# Side-chain changes in an antibody Fv against a BolA family regulator

Target, a BolA family transcriptional regulator from *Vitrella brassicaformis*, possibly a single domain: MGPVYDAIERKLTEELSPTSLEIVDESAGHADHLGMQEEPHKFAGGETHFRIDVTSEMFEGLSRVKRHQLVYKILDEEIKNAIHAISINAQAPE

Starting antibody Fv: VH: QVQLVQSGAEVKKPGSSVKVSCKASGGTFNKQTISWVRQAPGQGLEWMGRINPKNRKANYAQKFQGRVTITADKSTSTAYMELSSLRSEDTAVYYCARKKENQPPYGAGFSYWGQGTLVTVSS VL: DIQMTQSPSSVSASVGDRVTITCRASQGIDEALAWYQQTPGKAPKLLIYAASSLESGVPSRFSGSGSGTDFTLTISSLQPEDFATYYCQQAWLFRFTFGPGTKVDIK

Backbone model:
């Protein structure tokens, strides 16, 4: 696993204490690199596209927009410096 | 109706450990987290950590990471906080605290508090 | 961790006064802020949660406002039982933090 993946996993685990967390690096499927053409130095590390499925009790009572905002704030550094595209599925536990 | 009853005061020597208990009653034990908060004499409140009794997952404040262990026993409706490698600066009243059972965790405060347990660390 | 500050550190006031206490977070926490009252020898008592929601059983002279980084607790008309120390607490992340406290003393 690469350093961006490790940072996402660490930060989400520490800040949200998730009951489930799945992080998928989808960067290989974007080898044609629409986003890398725009910012080639940002995306040279190869970890640019992620799908995140996270379940946390912190999301109870929050709108989908609020849940996404929380995840974005936690991952601000990675989004600014490495991630071109991120897909977030944020759920409360049953 | 919800009550949190803590174990009694303790006097400890530097370098030892202390384990404080918090027995919950009047609600459903595993439907809300239990937090631990301490207060040194004349000082403010410090959150130490929490446990979710349902899945036994604990989270700790950065300051206490590596020295504190928080556990829960569903069969006795009791949470425990153990602090190791005690120093004189650890002299404080230790509280357990809970949010309301039906309150979402985001933005929630602690509605229920134990009576506090004085731990004195002196040589 | 998110650092919390409070102002003033203490205030002297009389019964009937309007008292305003401020709390500042080191980063944005939206509305995830609680206020507590503590008298000596007792556990803290929750007053306000989610920045502005009044806890059940708390008198309506207490109110909270603010969002983001700046928050205010207001006591509209101070009563004798309100002489205490007041703490804010961020509830944005599971690693909660308290402010240092504001002591409200009789003038």
């Amino acid at each position: 696993m690469g350093p961006v993946y490790d940072a996402i996993e660490r930060k989400l685990t520490e800040e949200l204490s998730p009951t489930s967390l799945e992080i998928v690096d989808e960067s290989a499927g974007h080898a044609d690199h629409l986003g890398m053409q725009e910012e080639p130095h940002k995306f040279a590390g190869g970890e640019t596209h992620f799908r995140i499925d996270v379940t946390s009790e912190m999301f109870e009572g929050l709108s989908r927009v609020k849940r996404h905002q929380l995840v974005y704030k936690i991952l601000d550094e990675e989004i600014k410096n490495a991630i071109h595209a991120i897909s977030i599925n944020a759920q409360a536990p049953e | 109706q919800v009550q949190l009853v803590q174990s009694g005061a303790e006097v400890k020597k530097p370098g030892s450990s202390v384990k404080v208990s918090c027995k919950a009653s009047g609600g459903t034990f595993n439907k809300q987290t239990i937090s631990w908060v301490r207060q040194a004499p004349g000082q403010g409140l410090e959150w130490m950590g929490r446990i979710n009794p349902k899945n036994r997952k604990a989270n700790y404040a950065q300051k206490f990471q590596g020295r504190v262990t928080i556990t829960a026993d569903k069969s006795t409706s009791t949470a425990y906080m153990e602090l190791s490698s005690l120093r004189s600066e650890d002299t404080a009243v230790y509280y357990c605290a809970r949010k309301k059972e039906n309150q979402p965790p985001y933005g929630a405060g602690f509605s229920y508090w134990g009576q506090g347990t004085l731990v004195t660390v002196s040589s | 961790d998110i650092q919390m500050t409070q102002s003033p550190s203490s205030v002297s006031a009389s019964v009937g006064d309007r008292v305003t206490i401020t709390c500042r977070a080191s980063q944005g926490i939206d509305e995830a802020l609680a206020w507590y009252q503590q008298t000596p020898g007792k556990a803290p008592k929750l007053l306000i949660y989610a920045a502005s929601s009044l806890e059940s059983g708390v008198p309506s002279r207490f109110s909270g406002s603010g969002s983001g980084t700046d928050f205010t607790l207001t006591i509209s008309s101070l009563q004798p039982e309100d002489f205490a120390t007041y703490y804010c607490q961020q509830a944005w992340l599971f690693r909660f933090t308290f402010g240092p406290g504001t002591k409200v003393d009789i003038k």

The target site combined helical residues, including E15, E57, M58, K66, L70 and K73, with loop residues such as S17 and E60 to L62. Heavy-chain CDR-H2 faced target S17 and E57, and CDR-H3 lay around target M58. Light-chain CDR-L1 paired with the target lysines, while CDR-L3 reached from target E15 to K73.

All structures and binding effects here were computed, and none was measured. Numbering runs sequentially along each chain, and the starting Fv served as the first lead.

## The CDR3 loops

Heavy-chain P104K left predicted binding about the same. Proline had grazed target E60, whereas lysine rested against target G61. It formed no salt bridge with the nearby glutamate, and the change was dropped.

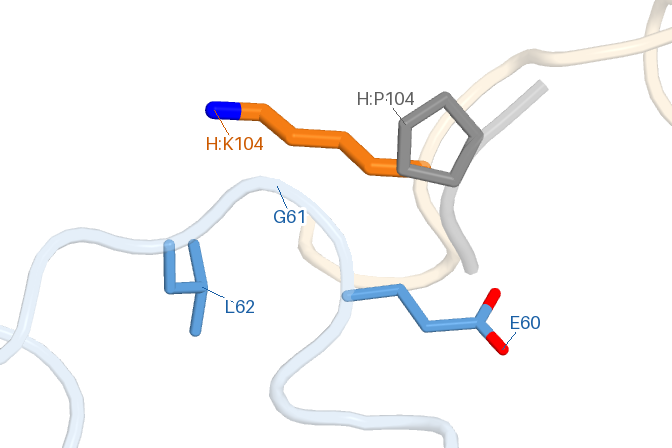
Heavy-chain P104K near target E60, G61 and L62, with the old side chain gray, the new one orange and target residues blue. Dashes in these pictures mark polar contacts in a single prediction; the text follows the consensus of the predictions, so the two can differ.

Light-chain R95Q made the Fv far less likely to bind, by the model. Arginine had formed a salt bridge with target E15, which neutral glutamine cannot do. The candidate could not be placed reliably, so blaming the lost charge remained an inference. Arginine stayed.

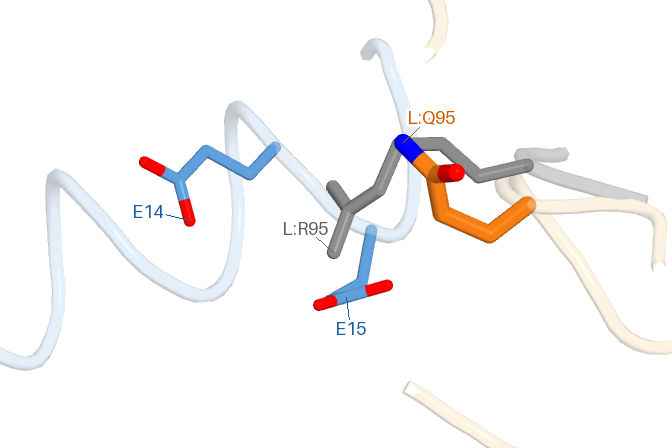
Light-chain R95Q, laid onto the earlier design's pose, with target E14 and E15.

## CDR-H2 and CDR-L3

Heavy-chain N55L was predicted to strengthen binding. Asparagine had only brushed target T19, but leucine settled against target T19, E57 and P93. A nonpolar side chain probably covered the carbon-rich parts of these residues better. This candidate became the current lead.

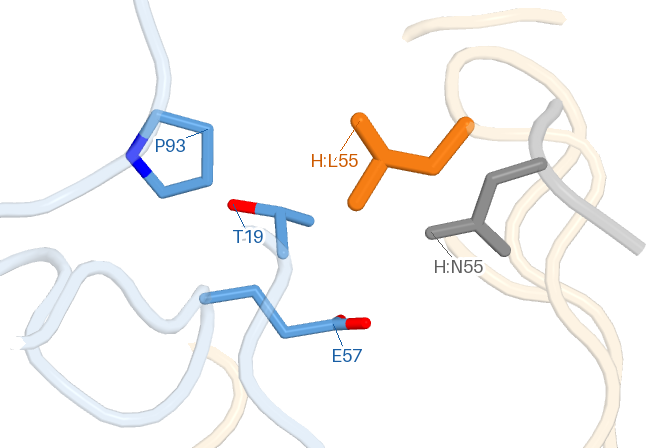
Heavy-chain N55L with target T19, E57 and P93.

With light-chain W92F, modelled binding hardly moved. Both rings lay against target L70 and K73, suggesting that the smaller aromatic surface sufficed. The current lead kept tryptophan.

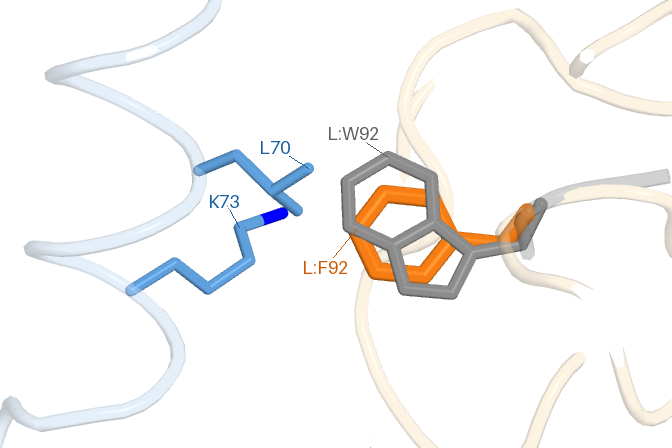
Light-chain W92F with target L70 and K73.

Heavy-chain N52G + light-chain F94K was predicted to weaken binding greatly and was discarded. Glycine lost asparagine's hydrogen bond to target E57. Phenylalanine had covered target E15, L16, S17 and M58, while lysine instead hydrogen-bonded to target S17 and the E14 backbone. The pose shifted. Lost nonpolar coverage may have hurt, but the two effects could not be separated.

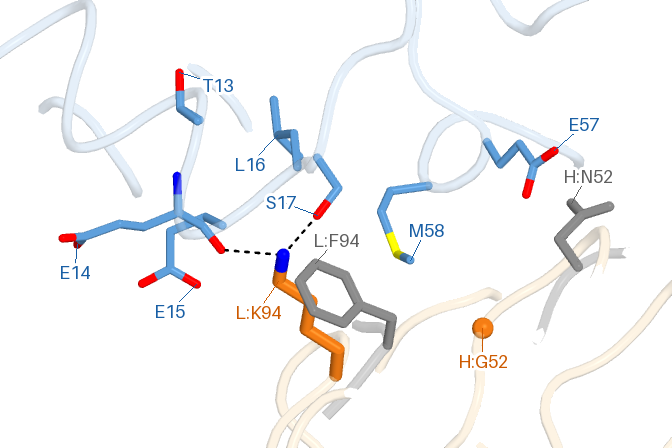
Light-chain F94K + heavy-chain N52G with target E14 to S17, E57 and M58.

The light-chain G28R + L93I candidate was less likely to bind, by the model, and was set aside. Glycine had skimmed target K73, and arginine found no stable partner. Leucine had fitted against target E15, M58 and L70, whereas isoleucine only grazed the first two. Branching nearer the backbone may have shortened its reach, though arginine near a target lysine could also have been unfavorable.

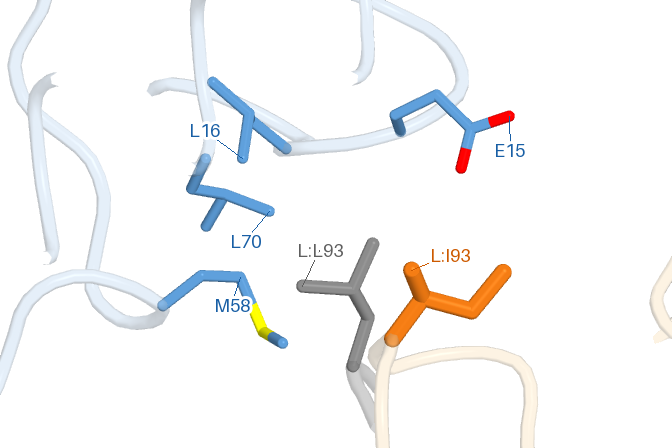
Light-chain L93I with target E15, L16, M58 and L70.

Heavy-chain K54Q made no appreciable difference to predicted binding and was not kept. Lysine's hydrogen bond to the target E94 backbone disappeared, and glutamine made no lasting contact. That bond appeared dispensable, although small gains elsewhere may have compensated.

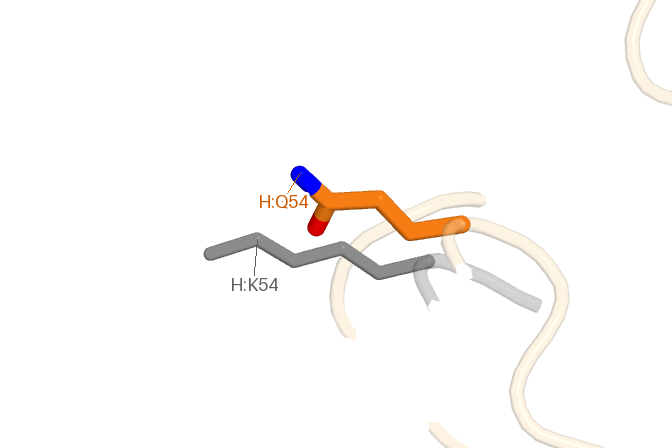
Heavy-chain K54Q, with the old binder laid onto the new pose and no target residue close enough to draw.

## Around target E57 and M58

Heavy-chain P105L + light-chain F94M was more likely to bind, by the model, and became the current lead. Leucine kept proline's contacts with target E57 and M58 but left E60. Methionine, like phenylalanine, touched target E15, L16 and M58, traded S17 for E57, and formed a backbone-to-backbone hydrogen bond with target E15. Flexible nonpolar side chains may have fitted this patch better, but neither change could take the credit alone.

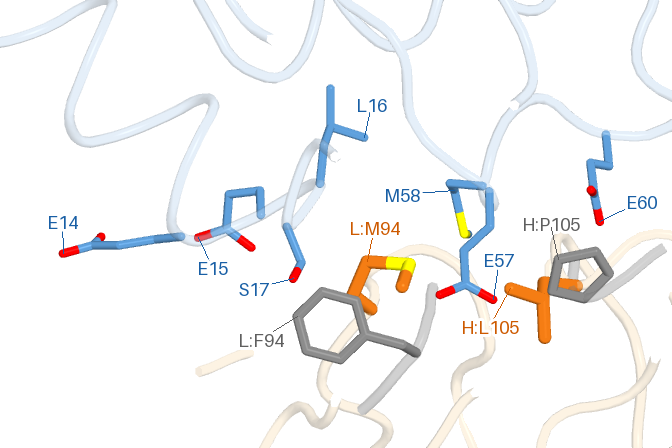
Light-chain F94M + heavy-chain P105L with target E14 to S17, E57, M58 and E60.

Heavy-chain L105R + light-chain A91P sharply weakened predicted binding. Arginine gained salt bridges to target E57 and E60 but gave up leucine's contact with target M58. Proline lost alanine's faint touch on that same methionine and may have strained CDR-L3. Whichever change was responsible, the new charge pairs did not rescue the candidate, and it was dropped.

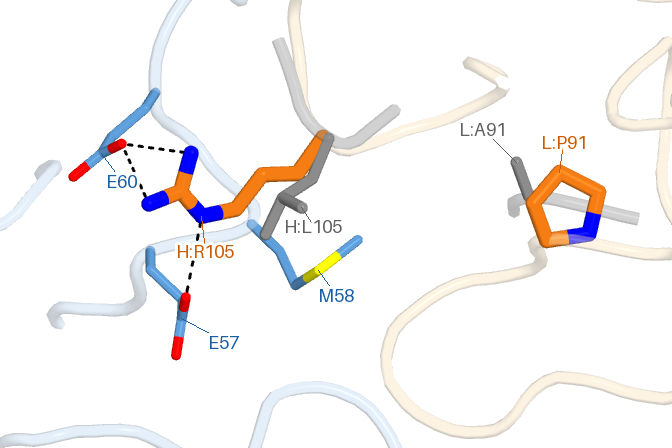
Heavy-chain L105R + light-chain A91P with target E57, M58 and E60.

Light-chain M94I was predicted to strengthen binding and entered the current lead. Isoleucine retained target E15, E57 and M58, exchanged L16 for S17, and lacked the backbone hydrogen bond. Heavy-chain K57 gained a hydrogen bond to target S17, while light-chain R95 lost its salt bridge to target E15, so that bridge alone could not explain arginine's value. Isoleucine's compact, beta-branched shape may have suited the site.

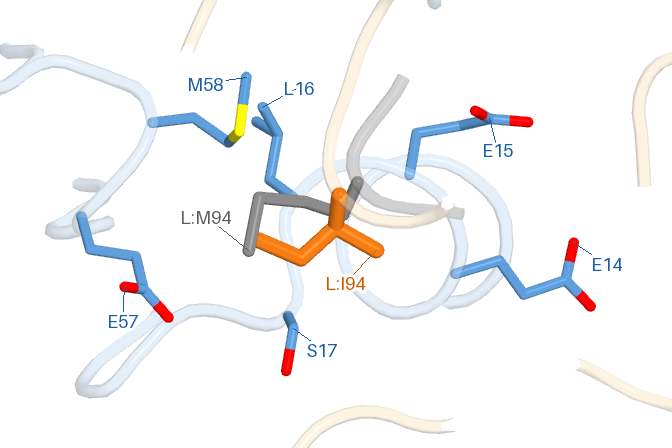
Light-chain M94I with target E14 to S17, E57 and M58.

Light-chain A91S + I94M left the Fv less likely to bind, by the model, and was not adopted. Serine just reached target M58, where alanine had made no consistent contact. Methionine again touched target L16 in place of S17. Undoing the preceding change could account for the decline, leaving serine's effect unclear.

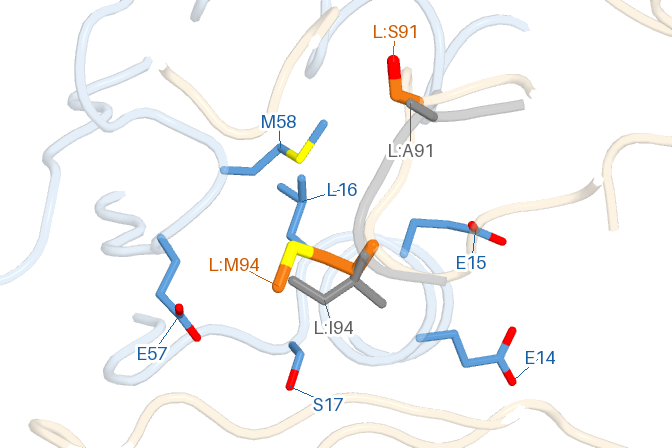
Light-chain I94M + A91S with target E14 to S17, E57 and M58.

Predicted binding was essentially unchanged by heavy-chain N52S, which was not retained. The shorter serine only brushed target E57, losing asparagine's hydrogen bond. That bond thus seemed to matter little, pointing tentatively to light-chain F94K in the earlier pair, though glycine could have had its own cost.

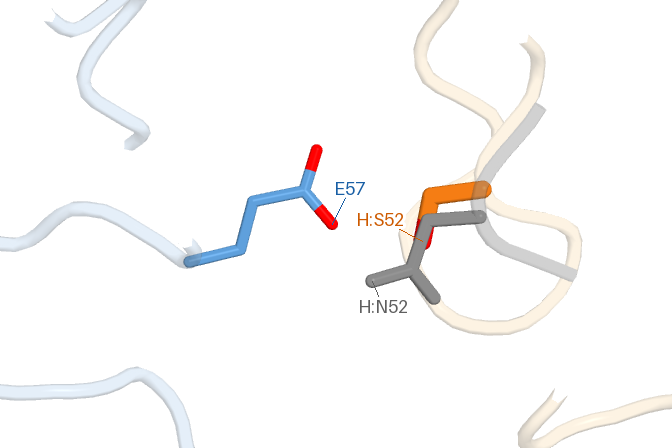
Heavy-chain N52S with target E57.

Heavy-chain P104F + light-chain L93I was predicted to weaken binding severely and was discarded. Phenylalanine touched target E60 and G61, where proline had met G61 and L62. Isoleucine kept target E15 but lost leucine's contacts with M58, L70 and I74. Salt bridges gained elsewhere did not compensate. This second retreat from the nonpolar patch implicated L93I, although it was never tried alone.

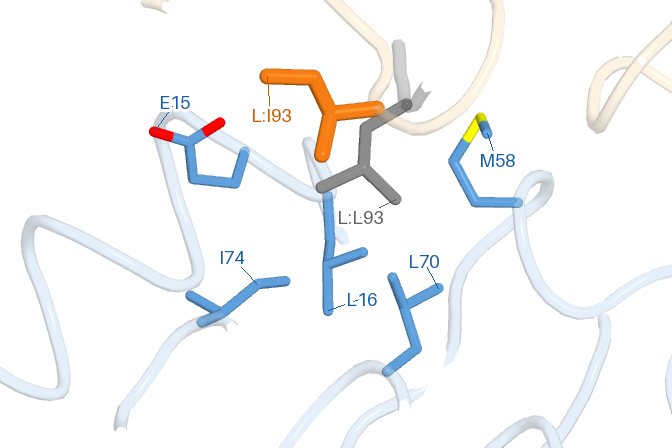
Light-chain L93I with target E15, L16, M58, L70 and I74.

## CDR-H1 and the target S17 loop

Heavy-chain T28N was about as likely to bind as the current lead, by the model. Neither side chain in this CDR-H1 position engaged the target consistently, and threonine stayed.

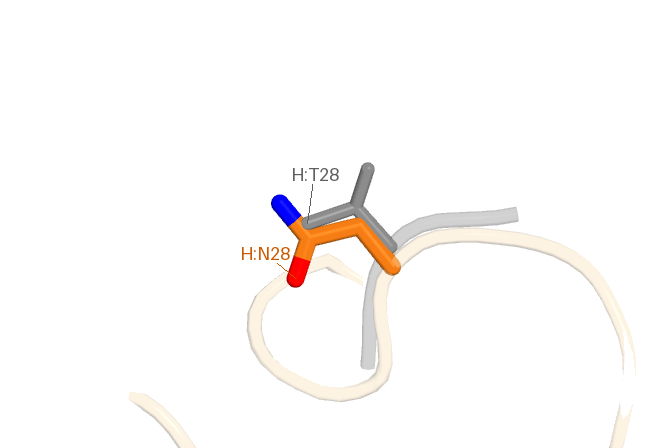
Heavy-chain T28N, with no target residue close enough to draw.

Heavy-chain N59S also had little effect on predicted binding and was left out. Serine merely grazed target S17, losing asparagine's hydrogen bond. Heavy-chain K57 gained one to the target S17 backbone, perhaps offsetting the loss.

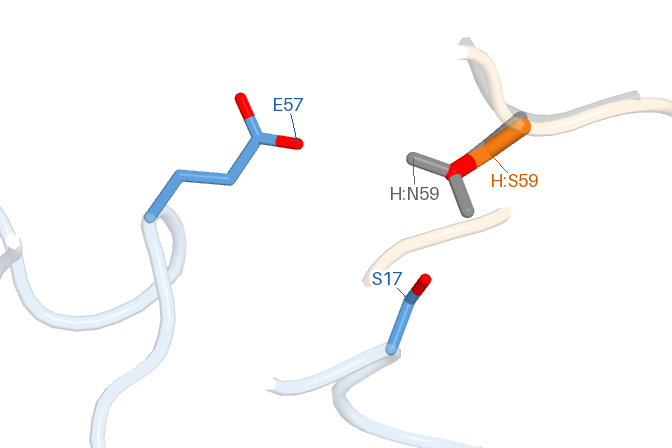
Heavy-chain N59S with target S17 and E57.

For light-chain I94T, modelled binding stayed roughly level. Threonine kept target S17, gave up E57 and M58, and hydrogen-bonded to the target E15 backbone. Also beta-branched, it apparently offset lost nonpolar contact with polar bonds. Isoleucine remained.

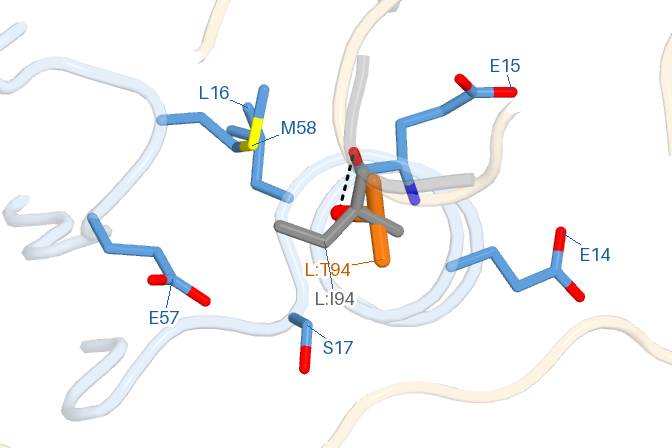
Light-chain I94T with target E14 to S17, E57 and M58.

## The interface as a whole

The best design carried heavy-chain N55L + P105L and light-chain F94I. By the model, it was far more likely to bind than the starting Fv, and its interface was predicted with confidence.

Final sequence: VH: QVQLVQSGAEVKKPGSSVKVSCKASGGTFNKQTISWVRQAPGQGLEWMGRINPKLRKANYAQKFQGRVTITADKSTSTAYMELSSLRSEDTAVYYCARKKENQPLYGAGFSYWGQGTLVTVSS VL: DIQMTQSPSSVSASVGDRVTITCRASQGIDEALAWYQQTPGKAPKLLIYAASSLESGVPSRFSGSGSGTDFTLTISSLQPEDFATYYCQQAWLIRFTFGPGTKVDIK

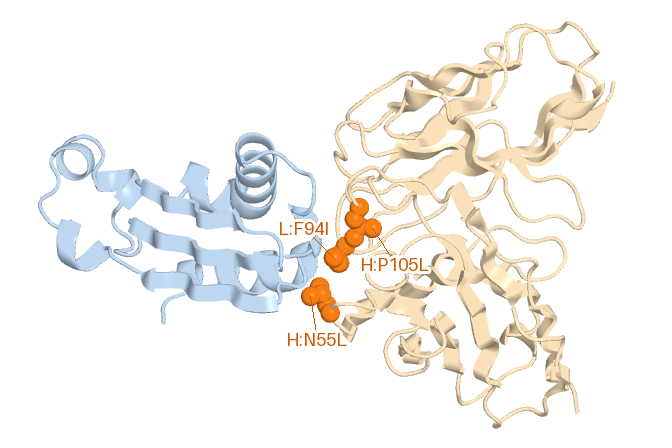
The final complex, with the target pale blue, the binder pale orange and side chains differing from the start as orange spheres.

The predictions favored nonpolar coverage around target M58, supplied by leucine at heavy-chain 105 and light-chain 93, though neither was tested alone. Light-chain 94 did best with beta-branched isoleucine or threonine. Leucine suited heavy-chain 55 beside target P93, and either aromatic ring served at light-chain 92. Arginine was favored over glutamine at light-chain 95, near target E14 and E15. Heavy-chain Y106 and light-chain D30 both engaged target K66 but were never varied.

Individual hydrogen bonds from heavy-chain 52, 54 and 59 appeared expendable. On the evidence of paired changes, the predictions argued against isoleucine at light-chain 93, proline at light-chain 91, and trading nonpolar contact with target M58 for a positive charge at heavy-chain 105 or light-chain 94.